# Substitutions in a nanobody designed against an archaeal methylated-DNA–[protein]-cysteine S-methyltransferase

The chosen site on this archaeal DNA repair protein posed a mixed chemical problem. Its short helices and loops combined flexible, charged side chains with glycine and alanine, which leave the backbone exposed and offer little hydrophobic bulk. A binder had to fit against this surface while replacing the water around its polar groups. All structures and outcomes described here came from computation, and none was measured in the laboratory.

Target sequence: MDNLSSYTQKVLSCTRLVPVGYVTTYGAISKVVGGIARSVGRVEASNPFPLLIPCHRVVCSDLSIGGYGYGEHVKMDLLQREDRNYEESTNIKVKDRELTLFPAELVKQKQG

Starting nanobody sequence: QVQLQESGGGLVQAGGSLRLSCAASGHTSSIDAMGWFRQAPGKEREFVGAINWKEGRTSYADSVKDRFTISRDNAKNTVYLEMNNLKPEDTAVYYCAAIVDYSYDYSDEREYDYWGQGTQVTVSS

A model of the two together, with the target as the first chain:
């Protein structure tokens, strides 16, 4: 991460916190690290450490799947394998803010 | 370039209903989502609701969730905001907005690329 911008490091460090069985949204990350959802989306699309930093667990605000470097079908497959049958959204604390998490099973299939 | 034109605003009594329209023109094939925002005098502009252009999925602010409905007419490139059980608190200028290319967060006005000029809705007691 030493060759990455400060903003990129903040986004990816936040993304690392999303546990198996959950997802978060680009907008939720932006509320923690700053910027807007579009800026977070660009960082996730260029993630140099796929699977180590789980950008596949970051989805759109309406819980639609979003893009993924290896294709949306791979992203959906990963989330399906990670499903742990959680039923409720939750929050995790990140410094003085909270990151909202949603059960992975709520993520919608590709829309079009 | 996308151009947006709102219509349907006006004066309505509390408890009444009103339908706003937003017609999109220009490069409408690039639109990914349409949203409605409102701004009352002296207040910050706030999210009302949005619709995904392709799939038709909607989302709403909690304050309007059971009273307002967003729909789309694909043939006319038009979205509607149907407002029911209107309250004086709903008095505002209502804006239509569009996200082009890719929508990450419908509720953040900074995500929206194009905006209409707004239409006034006044709800009297």
């Amino acid at each position: 991460m030493d060759n990455l911008s400060s903003y990129t490091q903040k986004v990816l460090s936040c993304t690392r916190l999303v546990p198996v069985g959950y997802v978060t949204t680009y907008g939720a990350i932006s509320k923690v690290v700053g910027g807007i959802a579009r800026s977070v989306g660009r960082v996730e699309a260029s993630n140099p450490f796929p699977l180590l930093i789980p950008c596949h667990r970051v989805v759109c605000s309406d819980l639609s799947i979003g893009g993924y470097g290896y294709g949306e079908h791979v992203k959906m497959d990963l989330l399906q394998r990670e499903d742990r049958n959680y039923e409720e959204s939750t929050n995790i604390k990140v410094k003085d803010r909270e990151l909202t998490l949603f059960p992975a099973e709520l993520v919608k299939q590709k829309q079009g | 370039q996308v151009q947006l034109q709102e219509s349907g605003g006006g004066l309505v009594q509390a408890g009444g209903s009103l339908r706003l329209s937003c017609a999109a023109s220009g490069h409408t094939s690039s639109i990914d989502a349409m949203g409605w925002f409102r701004q009352a005098p002296g207040k910050e502009r706030e999210f009302v609701g949005a619709i995904n252009w392709k799939e038709g999925r909607t989302s709403y602010a909690d304050s309007v969730k059971d009273r307002f409905t967003i729909s789309r007419d694909n043939a006319k490139n038009t979205v509607y905001l149907e407002m029911n059980n209107l309250k004086p608190e709903d008095t505002a200028v209502y804006y239509c907005a569009a996200i082009v290319d890719y929508s990450y967060d419908y509720s953040d006005e900074r995500e929206y690329d194009y905006w209409g000029q707004g239409t006034q809705v006044t709800v009297s007691s």

Residues were numbered sequentially along each chain, without an antibody numbering scheme. The starting nanobody engaged the target mainly through CDR3. Its Tyr104 lay against target Tyr26, Ala37, Arg38 and Gly41, while Asp105 and Tyr106 met the target loop containing Ser61 and Asp62. Binder Glu111 and Asp113 approached target Arg38, and Glu55 in CDR2 touched target Gln111. Each trial was compared with the parent sequence, meaning the best design up to that point.

## Trial 1: Asn52Met

Asn52Met, in CDR2, was expected to enhance affinity. Neither the asparagine nor the methionine made a persistent contact with the target, so the contacts did not explain the gain. A longer, nonpolar side chain may have influenced how the binder's loops settled. Met52 was carried forward.

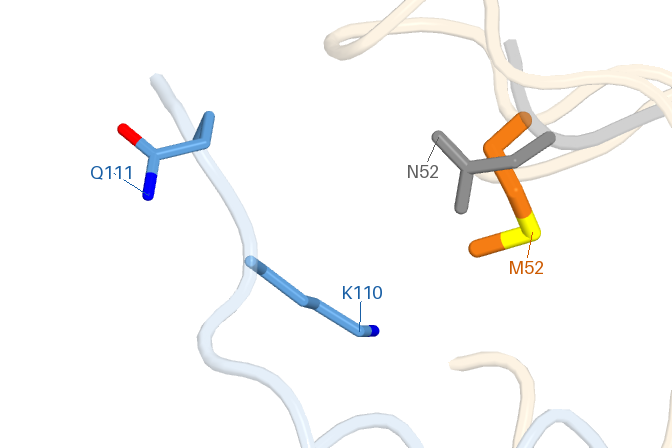
Asn52Met is shown with target Lys110 and Gln111, with the old side chain in gray, the new one in orange and target residues in blue. These views use one predicted model apiece and draw its polar contacts as dashes; the text follows the consensus of the predictions, so the two can differ.

## Trial 2: Ser107Tyr

Replacing Ser107 of CDR3 with tyrosine was expected to enhance affinity greatly. The serine had made no lasting contact, whereas the tyrosine packed against target Ser61 and Asp62. Hydrogen bonds also appeared from binder Tyr106 to target Asp62 and from binder Tyr102 to target Lys110. The broad ring probably covered surface that serine could not reach and steadied its neighbors. Tyr107 joined Met52 in the parent sequence.

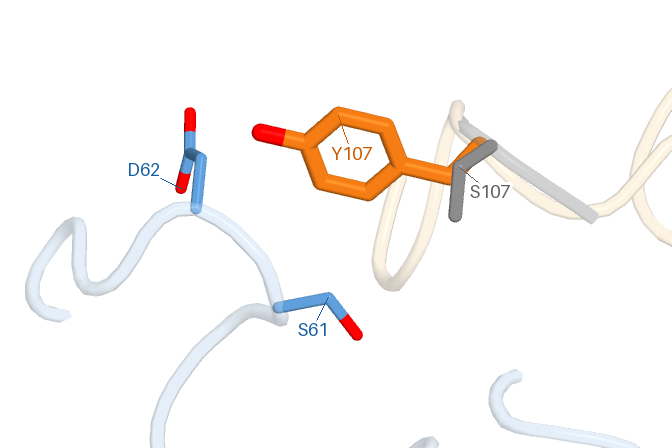
Ser107Tyr is shown beside target Ser61 and Asp62.

## Trial 3: Ser103Arg and Tyr104Pro

Together, the CDR3 substitutions Ser103Arg and Tyr104Pro were expected to reduce affinity sharply. In the parent, Ser103 only grazed target Cys60, but Tyr104 packed against target Tyr26, Ala37, Arg38 and Gly41, and its backbone hydrogen-bonded to that of target Ser61. The variant could not be placed reliably on the target. Proline removed an aromatic ring and a backbone NH, while arginine added bulk and positive charge near a basic surface. Either could have been responsible, and neither was kept.

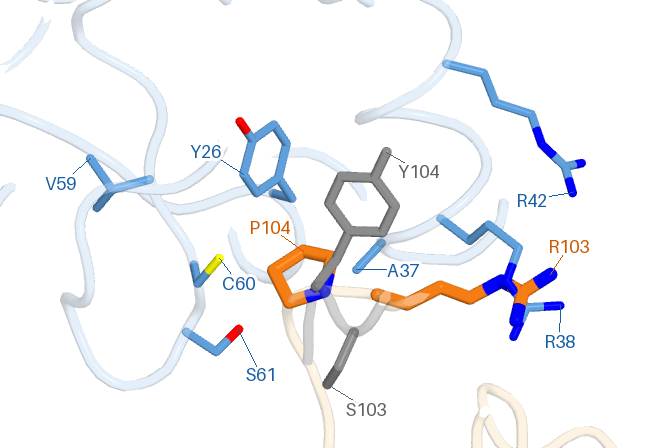
Ser103Arg and Tyr104Pro are overlaid on the parent's pose, with target residues including Tyr26, Arg38, Cys60 and Ser61.

## Trial 4: Tyr104Met and Tyr107His

A large reduction in affinity was expected when Tyr104Met was combined with Tyr107His. No dependable binding arrangement emerged. Methionine offered a flexible chain where a flat ring had met the target helices, and histidine offered a smaller, more polar ring against target Ser61 and Asp62. Packing may have suffered at both places, but the effects could not be separated. The parent sequence was retained.

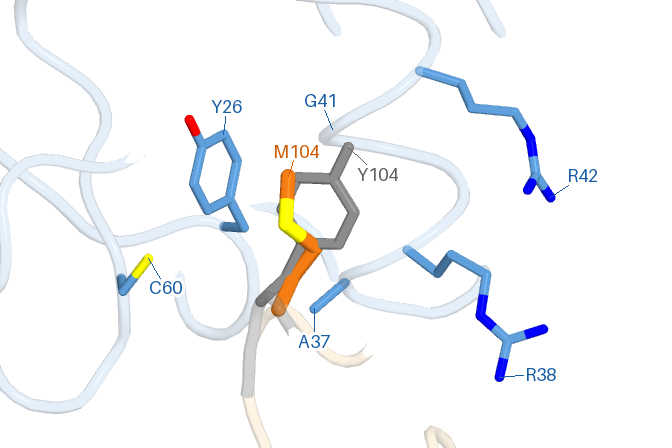
Tyr104Met is shown among target Tyr26, Ala37, Arg38, Gly41, Arg42 and Cys60.

## Trial 5: Tyr104Leu

On its own, Tyr104Leu was expected to reduce affinity substantially. Leucine preserved the packing on target Tyr26 and Ala37 and the backbone hydrogen bond with target Ser61, but no longer reached Arg38 or Gly41. Binder Tyr102 also lost its hydrogen bonds to target Lys110 and the Gly67 backbone. Hydrophobic character alone therefore seemed insufficient, and the reach and flat face of tyrosine probably mattered. Leucine was not adopted.

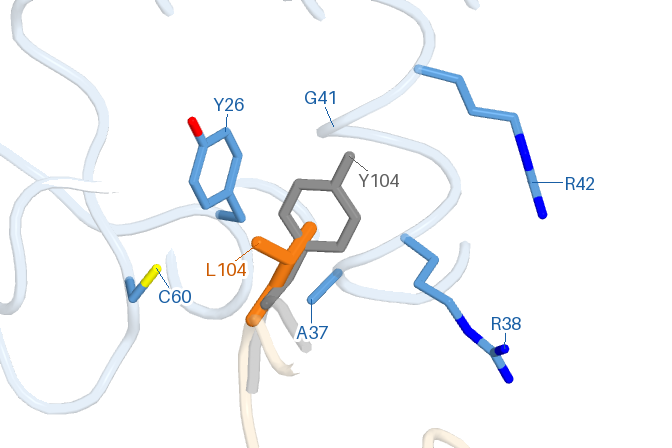
Tyr104Leu is shown with target residues including Tyr26, Ala37, Arg38 and Gly41.

## Trial 6: Tyr104Ile

Tyr104Ile was expected to reduce affinity markedly. The model found no convincing placement for this variant. Like leucine, isoleucine was probably too short to span the surface from target Tyr26 to Gly41, and its branch next to the main chain may have hindered the backbone pairing with target Ser61. Tyr104 stayed in place.

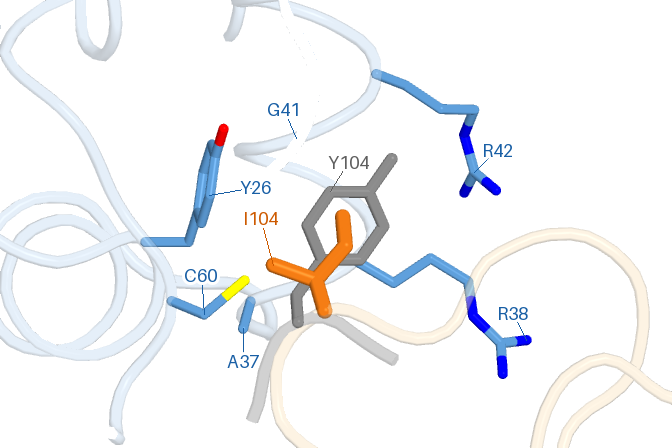
Tyr104Ile is shown with target Tyr26, Ala37, Arg38, Gly41, Arg42 and Cys60.

## Trial 7: Tyr106Phe and Asp113Arg

The CDR3 pair Tyr106Phe and Asp113Arg was expected to reduce affinity considerably. Phenylalanine still packed on target Asp62 but lacked the hydroxyl needed to hydrogen-bond to it. Arg113 made no steady contact, whereas the aspartate had formed a salt bridge with target Arg38. That arginine also traded a hydrogen bond with the backbone of binder Glu111 for bonds with the backbones of binder Val100 and Tyr102. The missing hydroxyl and the reversed charge were both plausible causes, and both substitutions were discarded.

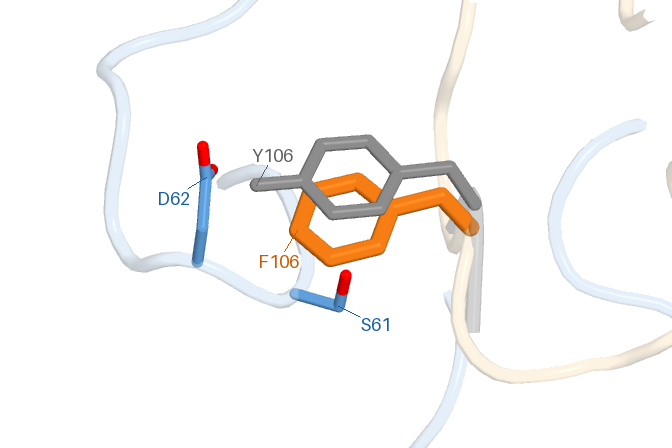
Tyr106Phe is shown next to target Ser61 and Asp62.

## Trial 8: Glu111Gln

Exchanging Glu111 of CDR3 for glutamine was expected to reduce affinity steeply. The glutamate had packed on target Ile36 and Ala37 and hydrogen-bonded to the backbone of Ala37 and Arg38, at the start of a helix. With glutamine, the binding position became uncertain. The first turn of a helix exposes NH groups and carries partial positive charge, which suits a carboxylate. A neutral amide of nearly the same shape was probably a poorer partner, and Glu111 was retained.

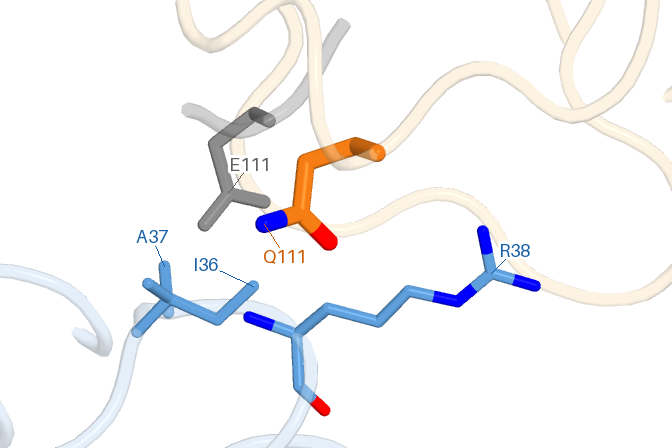
Glu111Gln is shown with target Ile36, Ala37 and Arg38.

## Trial 9: Tyr104Lys

With Tyr104Lys, the expected effect was a large reduction in affinity. The modelled complex was too uncertain for new contacts to be assigned. Lysine had length but lacked the broad face that tyrosine presented to target Ala37 and Gly41, and it would have brought positive charge near target Arg38 and Arg42. The parent sequence was unchanged.

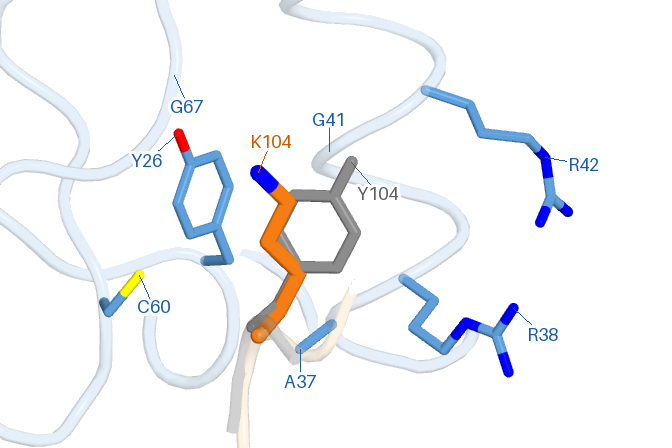
Tyr104Lys is shown with target residues including Tyr26, Arg38, Arg42 and Gly67.

## Trial 10: Tyr104Ser

Tyr104Ser was expected to reduce affinity strongly. No reliable complex was obtained. Serine retained a hydroxyl but held it close to the backbone, and would have left most of the space between target Tyr26 and Arg38 empty. As with the other replacements at this position, loss of the ring's packing was the simplest explanation. The substitution was set aside.

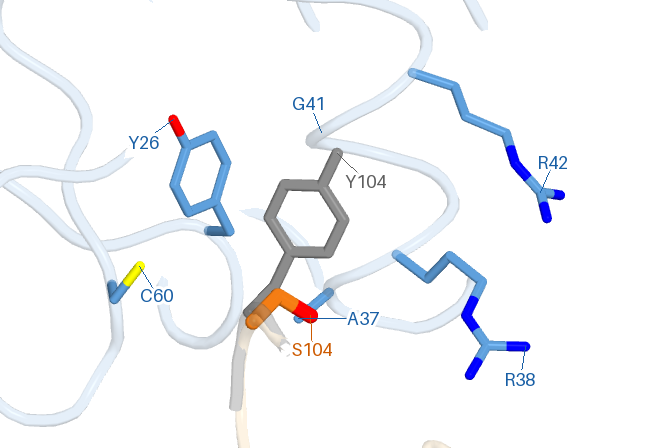
Tyr104Ser is superimposed on the parent's pose, with target residues including Tyr26, Ala37, Arg38 and Gly41.

## Trial 11: Asp105Glu

Lengthening Asp105 of CDR3 to glutamate was expected to reduce affinity greatly. The aspartate had packed on target Ser61 and hydrogen-bonded to it, whereas the glutamate lay against target Ala37 instead. The hydrogen bonds from binder Tyr102 to target Lys110 and from binder Tyr106 to target Asp62 also disappeared. Because charge was conserved, the extra methylene group probably misplaced the carboxylate and disturbed the surrounding loop. Asp105 was kept.

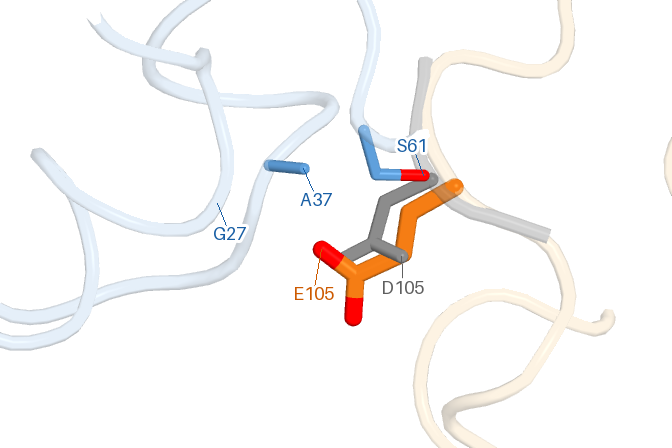
Asp105Glu is shown with target Gly27, Ala37 and Ser61.

## Trial 12: Tyr106His

Tyr106His was expected to reduce affinity, though less severely than the preceding substitution. Histidine packed on target Ser61 and Asp62 but did not reproduce the hydrogen bond to Asp62. Binder Tyr102 switched from hydrogen bonding to packing on target Lys110, and salt bridges formed between binder Asp32 and target Lys110 and between binder Glu111 and target Arg38. These apparently did not compensate. As with phenylalanine, the ring maintained contact without supplying tyrosine's hydrogen bond, and the parent sequence stood.

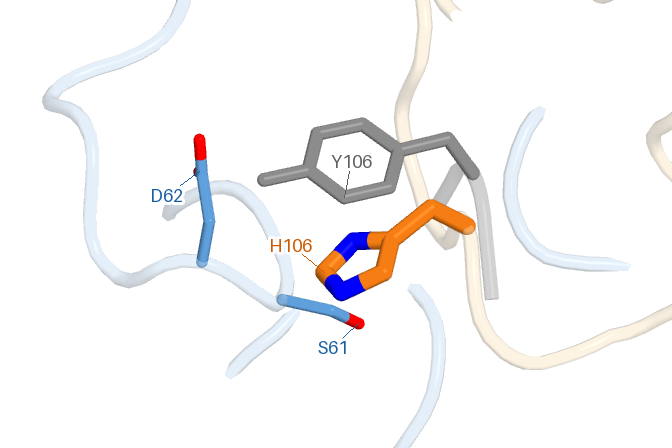
Tyr106His is shown beside target Ser61 and Asp62.

## Trial 13: Glu55Tyr and Ser103Pro

Glu55Tyr in CDR2, combined with Ser103Pro in CDR3, was expected to enhance affinity. Tyr55 packed on target Lys110, as the glutamate had in the parent. Position 103 exchanged its marginal contact with target Cys60 for a hydrogen bond from the proline backbone to target Gln111. Binder Met52 now packed on Gln111, and binder Arg57 on Lys110 and Gln111. In return, Arg57 gave up a salt bridge with target Asp62, and binder Tyr102 lost its hydrogen bonds to target Gly67 and Lys110.

The binder thus seemed to engage the target's C-terminal tail more fully. Proline may have stiffened CDR3, and tyrosine may have offered a broader surface to the lysine, but neither could be credited alone. Both entered the parent sequence.

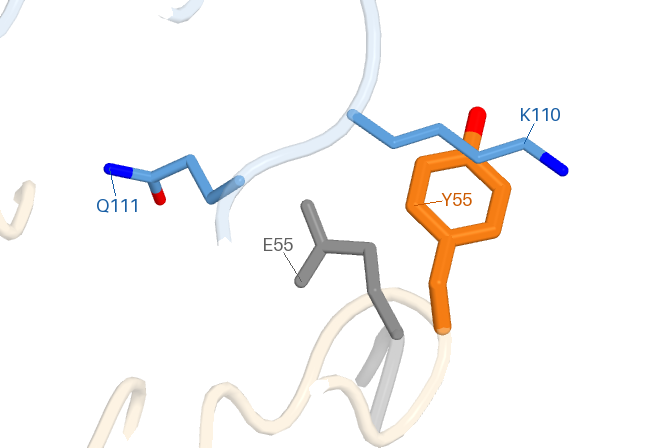
Glu55Tyr is shown with target Lys110 and Gln111.

## Trial 14: Asp105His

A pronounced reduction in affinity was expected for Asp105His. The variant had no well-supported position on the target. Histidine replaced the compact carboxylate bonded to target Ser61 with a larger, mostly neutral ring. Taken with the glutamate result, this suggested that the space suited a short hydrogen-bond acceptor. Asp105 remained.

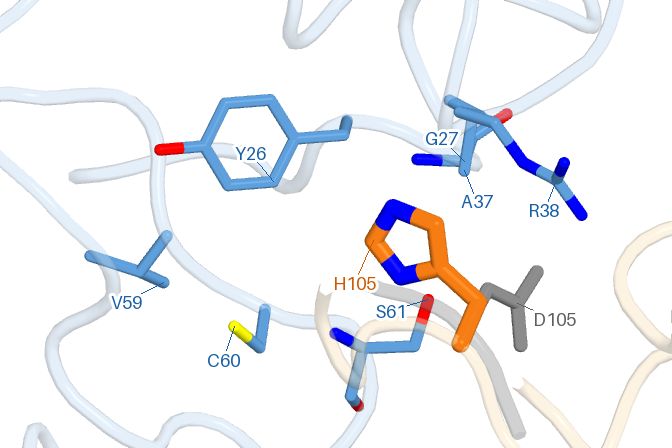
Asp105His is laid over the parent's pose, with target residues including Gly27, Ala37, Cys60 and Ser61.

## Trial 15: Tyr55Phe

Removing the hydroxyl of Tyr55 through Tyr55Phe was expected to reduce affinity sharply. The ring shifted from target Lys110 to Gln111. Binder Met52 and Arg57 lost their packing on the tail, and Arg57 resumed its salt bridge with target Asp62. A polar tip, which both glutamate and tyrosine possessed, may have helped hold this position against Lys110. However, no hydrogen bond from Tyr55 to the target had been seen, so the contacts only partly explained the loss. Tyr55 was retained.

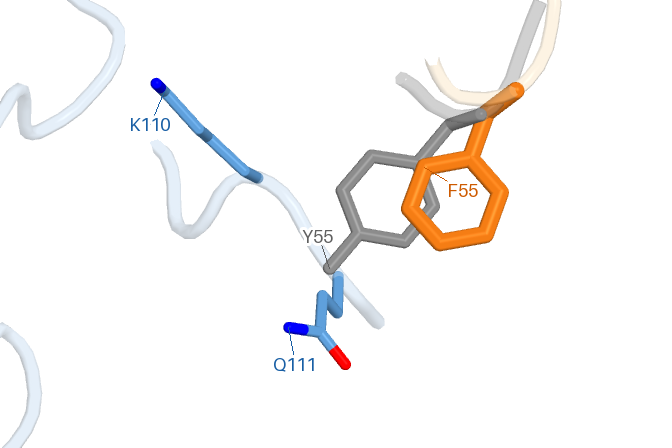
Tyr55Phe is shown next to target Lys110 and Gln111.

## Trial 16: Tyr107Asp

Tyr107Asp was expected to reduce affinity by a wide margin. The model could not settle on a credible complex. Aspartate removed the ring that had covered target Ser61 and Asp62 and would have set a negative charge beside Asp62. Lost packing and repulsion probably both contributed, and the substitution was not carried forward.

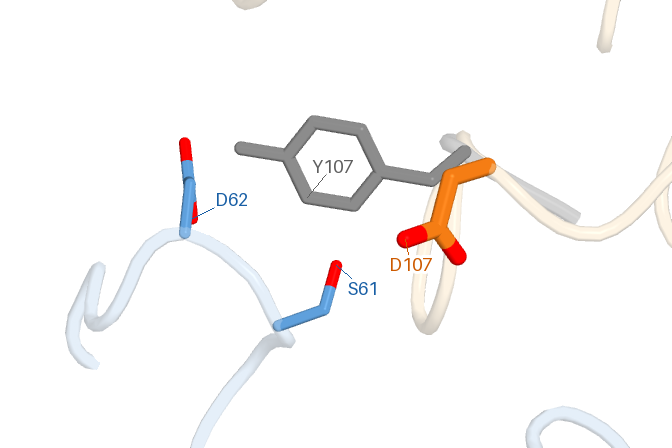
Tyr107Asp is shown with target Ser61 and Asp62.

## The final design and the preferences of the site

The best design came from trial 13 and carried Asn52Met, Glu55Tyr, Ser103Pro and Ser107Tyr. Its interface was predicted with confidence, and its expected affinity was much higher than that of the starting nanobody.

Final nanobody sequence: QVQLQESGGGLVQAGGSLRLSCAASGHTSSIDAMGWFRQAPGKEREFVGAIMWKYGRTSYADSVKDRFTISRDNAKNTVYLEMNNLKPEDTAVYYCAAIVDYPYDYYDEREYDYWGQGTQVTVSS

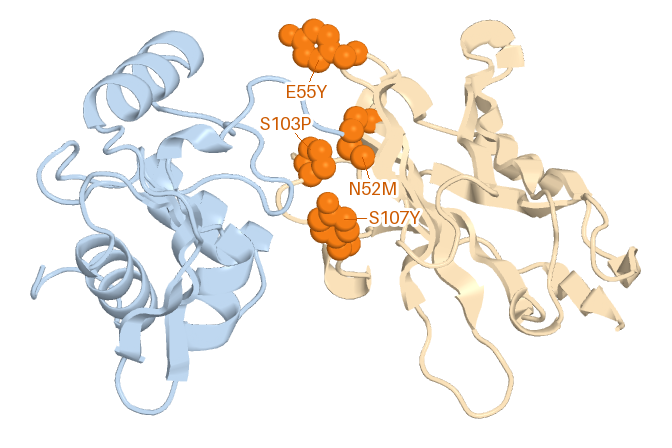
The whole final complex is shown with the target in pale blue, the binder in pale orange and the side chains that differ from the start as orange spheres.

The predictions favored an interface centered on binder residues 104 to 107. Tyrosine suited position 104, spanning target Tyr26, Ala37, Arg38 and Gly41, although no other aromatic residue was tried there. Against the target's Ser61–Asp62 loop, they favored a short carboxylate at 105, a tyrosine hydroxyl at 106 and a broad tyrosine ring at 107.

Around target Arg38, the predictions favored acidic binder residues, most clearly Glu111 at the start of the helix. Binder Asp101 and Asp113 also formed salt bridges with this arginine, though neither was tested alone. At the target's Lys110–Gln111 tail, they favored Tyr55 together with Pro103, supported by Met52 and Arg57.

They disfavored nonaromatic residues at 104, larger side chains at 105, loss of the hydroxyl at 55 or 106, an acid at 107 and loss of charge at 111. Even conservative exchanges were expected to reduce affinity when they altered the reach, charge or polar tip of a well-placed side chain.